Side-chain changes in a minibinder against a Nudix hydrolase

A phenylalanine on a strand, with an aspartate next to it and an arginine on a nearby loop, marked the site on this target, a Nudix hydrolase domain-containing protein from Nocardioidaceae. Every structure and binding outcome here was predicted by computer, and none was measured.

Target sequence: MTGGLVVGEPTRRTVARVLPVSEEGTVLLLLGCDPAQPEVRYWFTVGGAVDPGETLAEAAVRELHEETGIVVGQGDLGQPFGTFEVEFSWDGRSYVNDSTLFAVALEETPVSFAGLDLLESQSIFDARWWTPEGLEQDGRAVDPRLVDQMRAAIEHVRHD

Starting binder, 64 residues: SEVERFAEALLEVAEDEGNPQVARNAIELLERFAEEAGVLEDPELRAIYEEYIAALREELERLQ

The binder met the site with two helices. The first lay against the target's Ser121, Gln122, Phe125 and Leu31 and offered acidic side chains to its Arg41 and Arg140. The second covered the target's Asp126, the loop around Phe113, and Leu118. Each round was judged against the incumbent, the best design up to that point.

The first round tried N25A, and the variant was predicted to bind less tightly than the starting design. Asn25, on the binder's second helix, had rested against the target's Phe113 and hydrogen-bonded to its Asp126. Alanine has no amide to make that bond and less surface to offer the ring, which probably explained the loss, although the variant could not be placed reliably on the target.

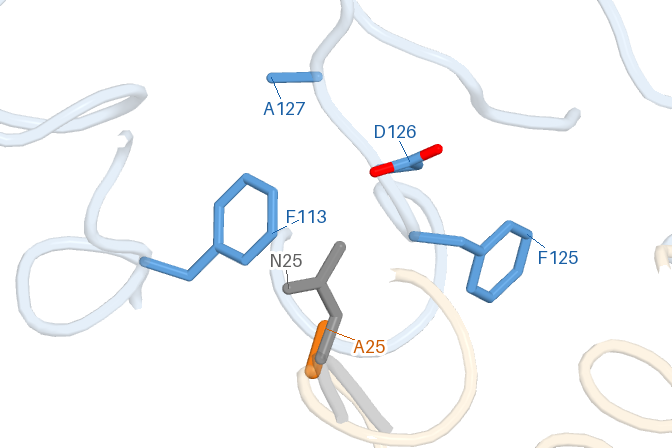
N25A overlaid on the earlier pose, with the old side chain in gray, the new one in orange, and target Phe113, Phe125, Asp126 and Ala127 in blue. Here and below, any dashes link polar atoms that lie close in one sampled model; the text counts only contacts that most of the models share.

Versus the incumbent, E17Q bound about equally well in the prediction, and it was not kept. Glu17, on the binder's first helix, had touched the target's Leu31 and formed salt bridges with its Arg41 and Arg140. Glutamine traded these for a hydrogen bond to target Arg128. Elsewhere, binder Asn25 and Glu28 gained hydrogen bonds to the target's Ala127 backbone and Ser112, respectively, while binder Val13 left target Phe125 and binder Arg32 lost its bond to the Phe113 backbone. The gains and losses seemed to cancel.

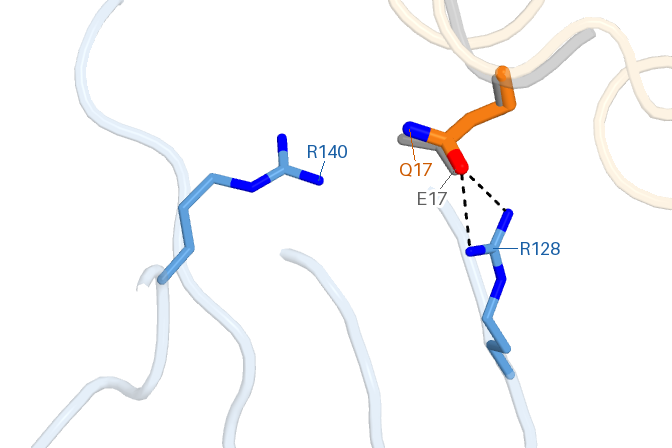
E17Q with target Arg128 and Arg140, the old binder superposed on the new pose.

With N25L, binding was expected to decrease relative to the incumbent. Leucine is close to asparagine in size and might still have covered the target's Phe113, but it cannot hydrogen-bond to Asp126. No dependable pose emerged, so I could only infer that hydrophobic bulk was a poor substitute for a polar group beside that carboxylate.

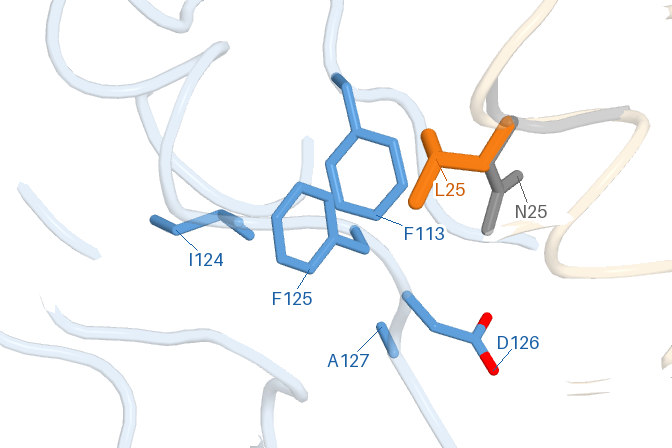
N25L set on the earlier pose, among target Phe113, Ile124, Phe125, Asp126 and Ala127.

The V13D variant was predicted to hold the target less tightly than the incumbent. Val13, on the binder's first helix, had nestled against the target's Arg41 and Phe125. An aspartate might in principle pair with the arginine, but the modelled complex was too uncertain to show it. More likely, stripping water from a carboxylate beside an aromatic ring cost more than any pairing returned.

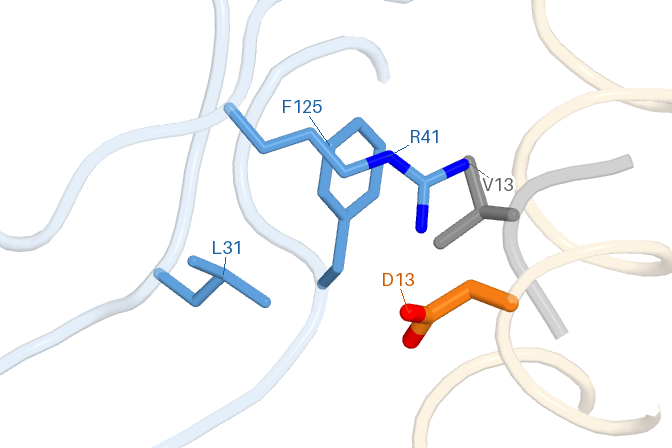
V13D beside target Leu31, Arg41 and Phe125.

Compared with the incumbent, E17Y bound worse in the calculation. Tyrosine removed the charge that had paired with the target's Arg41 and Arg140 and brought a rigid ring to the spot beside its Leu31. The variant found no convincing placement. Since neutral glutamine had been tolerated, the ring's size and shape were likelier causes than the missing charge alone.

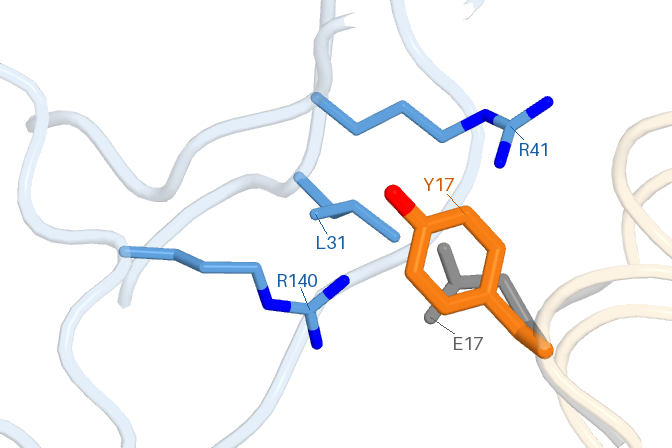
E17Y overlaid on the earlier pose, with target Leu31, Arg41 and Arg140.

Once N25I was introduced, binding was expected to fall below the incumbent's. Isoleucine, like alanine and leucine, had no hydrogen bond to offer the target's Asp126, and its branch close to the backbone may have fitted awkwardly against Phe113. That remained conjecture, because the binding geometry was unresolved.

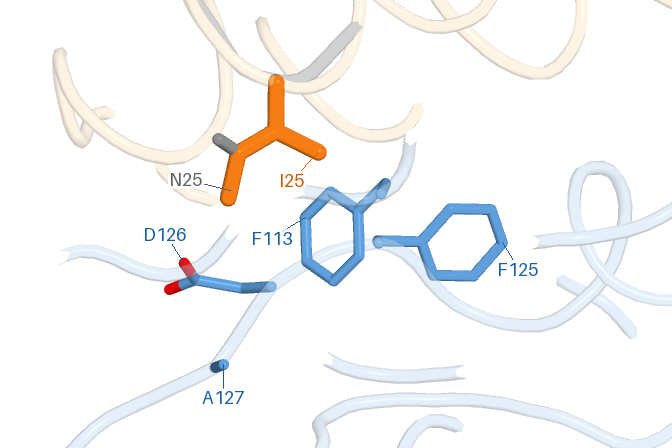
N25I placed on the earlier pose, near target Phe113, Phe125, Asp126 and Ala127.

The V13Q variant was computed to bind more weakly than the incumbent, and it gave no trustworthy pose. Glutamine is uncharged, so charge could not account for both results at this position. Aspartate and glutamine each replaced a compact nonpolar group with a polar one, which suggested that the target's Phe125 and the stem of its Arg41 preferred a small hydrophobic neighbour.

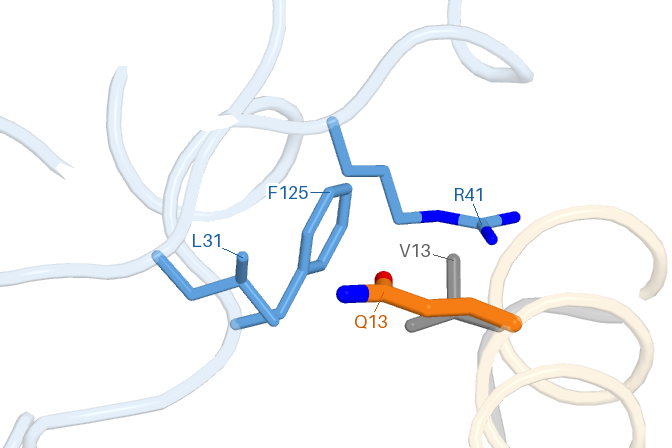
V13Q superposed on the earlier pose, with target Leu31, Arg41 and Phe125.

Against the incumbent, E36N was predicted to bind worse. Glu36, on the binder's second helix, had only grazed the target's Leu118, yet the variant could not be positioned with any certainty. The contacts did not explain this. Asparagine favors helices less than glutamate does, so an effect on the binder's own fold was possible.

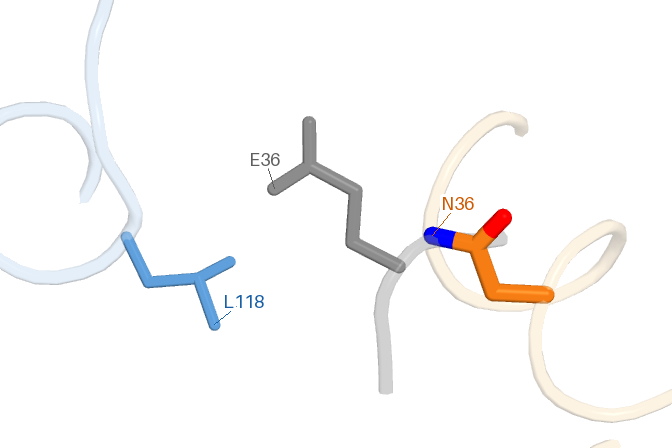
E36N overlaid on the earlier pose, next to target Leu118.

With E17W in place, binding was expected to drop relative to the incumbent. Tryptophan could not reproduce the glutamate's salt bridges to the target's Arg41 and Arg140, and no clear arrangement took their place. Together with tyrosine, it suggested that the space beside target Leu31 suited a slender, flexible side chain better than an aromatic one.

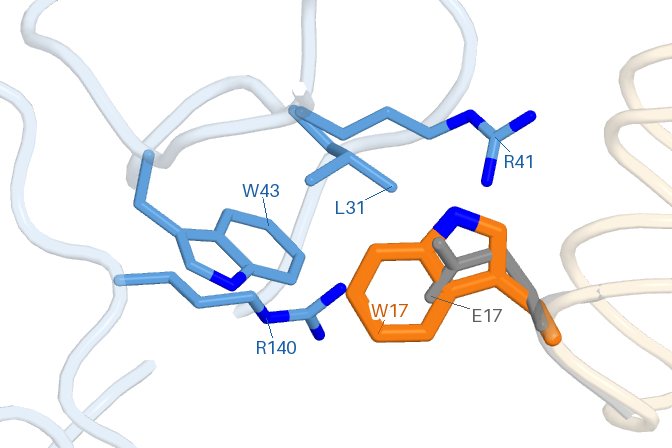
E17W set on the earlier pose, among target Leu31, Arg41, Trp43 and Arg140.

The N25D variant was modelled as binding less tightly than the incumbent, which was still the starting design. Aspartate keeps asparagine's shape but exchanges a hydrogen-bond donor for a negative charge, here facing the target's negative Asp126. Its pose was uncertain, but every replacement tried at this position had lost the donor, and that was the simplest common explanation.

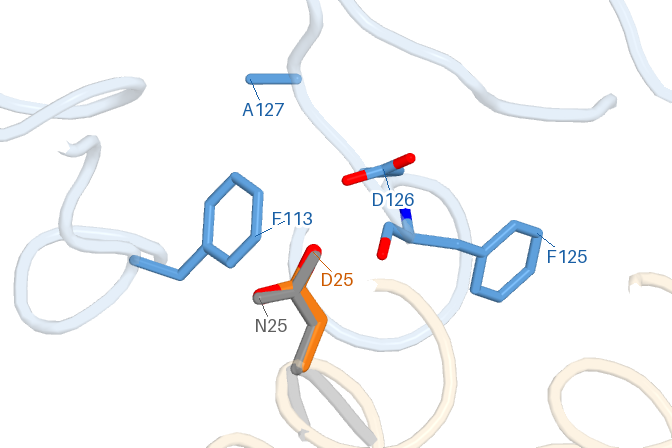
N25D placed on the earlier pose, with target Phe113, Phe125, Asp126 and Ala127.

Versus the incumbent, E12Y bound far better in the prediction, and it was carried forward. Glu12, on the binder's first helix, had merely brushed the target's Arg41, whereas tyrosine lay against Pro38 and Glu39 in a target loop. Aromatic rings sit well on proline, and removing an acid near Glu39 may also have helped. Binder Glu17 gained packing against target Arg41 and binder Arg32 a hydrogen bond to target Ser121, although binder Leu29 lost touch with target Phe113.

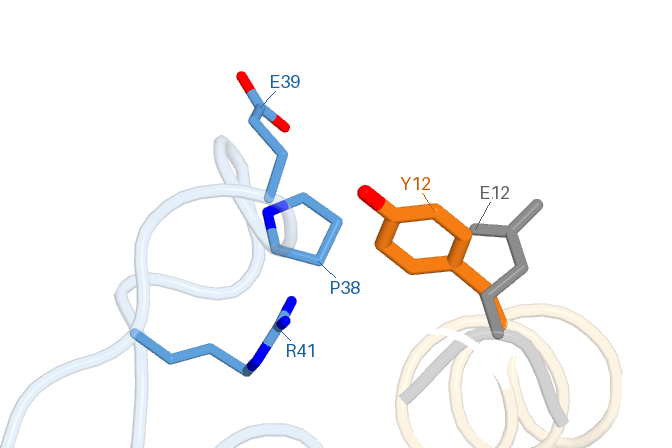
E12Y beside target Pro38, Glu39 and Arg41.

When E17D was added, binding was expected to fall far below that of the new incumbent. Glu17 had been lying against the target's Leu31 and Arg41 while pairing with Arg41 and Arg140. Aspartate kept the charge but was a methylene shorter, and it yielded no credible pose. Taken with the glutamine and aromatic variants, this suggested that reach and shape mattered more here than charge alone.

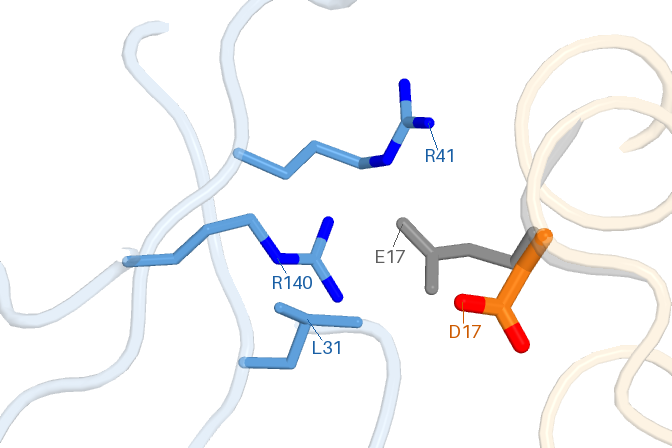
E17D superposed on the earlier pose, with target Leu31, Arg41 and Arg140.

The F33Y variant was predicted to bind about as well as the incumbent and was not retained. On the binder's second helix, either ring leaned on the target's Leu118. The added hydroxyl found no partner, so the position seemed to need only the surface that the two rings share.

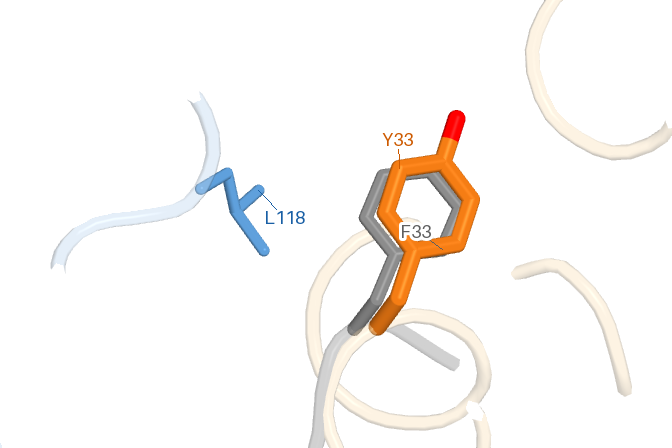
F33Y next to target Leu118.

Set against the incumbent, E2T bound about equally well in the calculation, so glutamate stayed. Glu2, near the start of the binder's first helix, had only skimmed the target's Leu118 and Gln122, and threonine made no lasting contact. Binder Phe6 picked up packing against target Leu118, with no evident benefit.

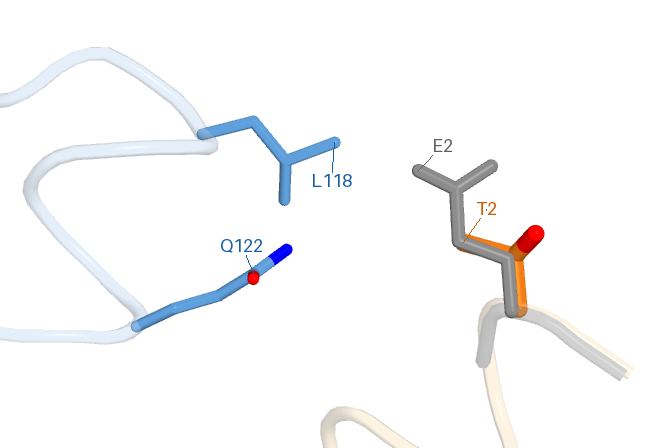
E2T with target Leu118 and Gln122.

With V22Q, binding was expected to decrease relative to the incumbent. Val22, on the binder's second helix, had sat against the target's Asp126. Glutamine kept that contact and added a hydrogen bond, but the binder shifted. Its Phe6 and Ala9 now met target Phe125, its Val13 left target Arg41 and Phe125 for Leu31, and its Tyr12 came away from target Glu39. The new bond apparently did not repay the disturbance along the first helix.

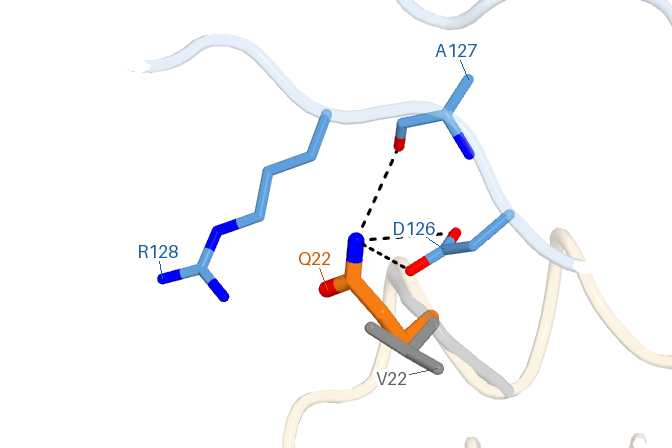
V22Q with target Asp126, Ala127 and Arg128, the old binder superposed on the new pose.

The F6H variant was predicted to bind more tightly than the incumbent and replaced it. Phe6, on the binder's first helix, had rested on Ser121 and Gln122 in a target helix. Histidine preserved that packing and added a hydrogen bond to the Ser121 backbone, while binder Arg32 gave up its own bond to that serine. A flat ring with a polar nitrogen probably suited this polar patch better than a plain hydrocarbon ring.

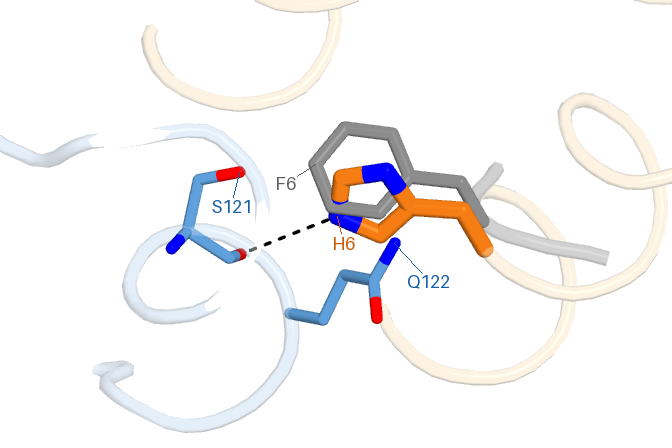
F6H beside target Ser121 and Gln122.

The best design overall carried E12Y and F6H. It was predicted to bind far better than the start, and its interface was modelled with confidence.

Final sequence: SEVERHAEALLYVAEDEGNPQVARNAIELLERFAEEAGVLEDPELRAIYEEYIAALREELERLQ

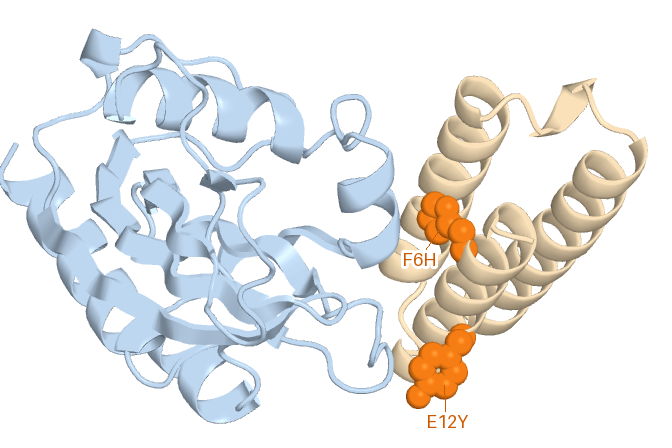
The whole final complex, with the target in pale blue, the binder in pale orange, and the side chains changed by F6H and E12Y as orange spheres.

On the binder's first helix, the predictions favored tyrosine at position 12 against the target's Pro38 and Glu39, and a hydrogen-bonding ring, histidine, at position 6 against its Ser121 and Gln122. They favored a compact hydrophobe at 13, which joined binder Leu10 on target Phe125. Position 17 called for a polar side chain of glutamate's length, with glutamine about as good where it was tried. In the final model, binder Asp16 and Glu17 paired with target Arg41, and Glu17 also reached Arg140.

On the second helix, the predictions favored asparagine at 25 as a donor to target Asp126, valine over glutamine at 22, and either phenylalanine or tyrosine at 33 on target Leu118. Binder Leu29 lay against target Phe113 and Ser121, and binder Arg32 bonded to the backbone of target Phe113, Ala114 and Leu116, though these positions, like 10 and 16, were never varied. The changes to avoid, by these predictions, were polar residues at 13, shorter or aromatic ones at 17, aliphatic or acidic ones at 25, and asparagine at 36.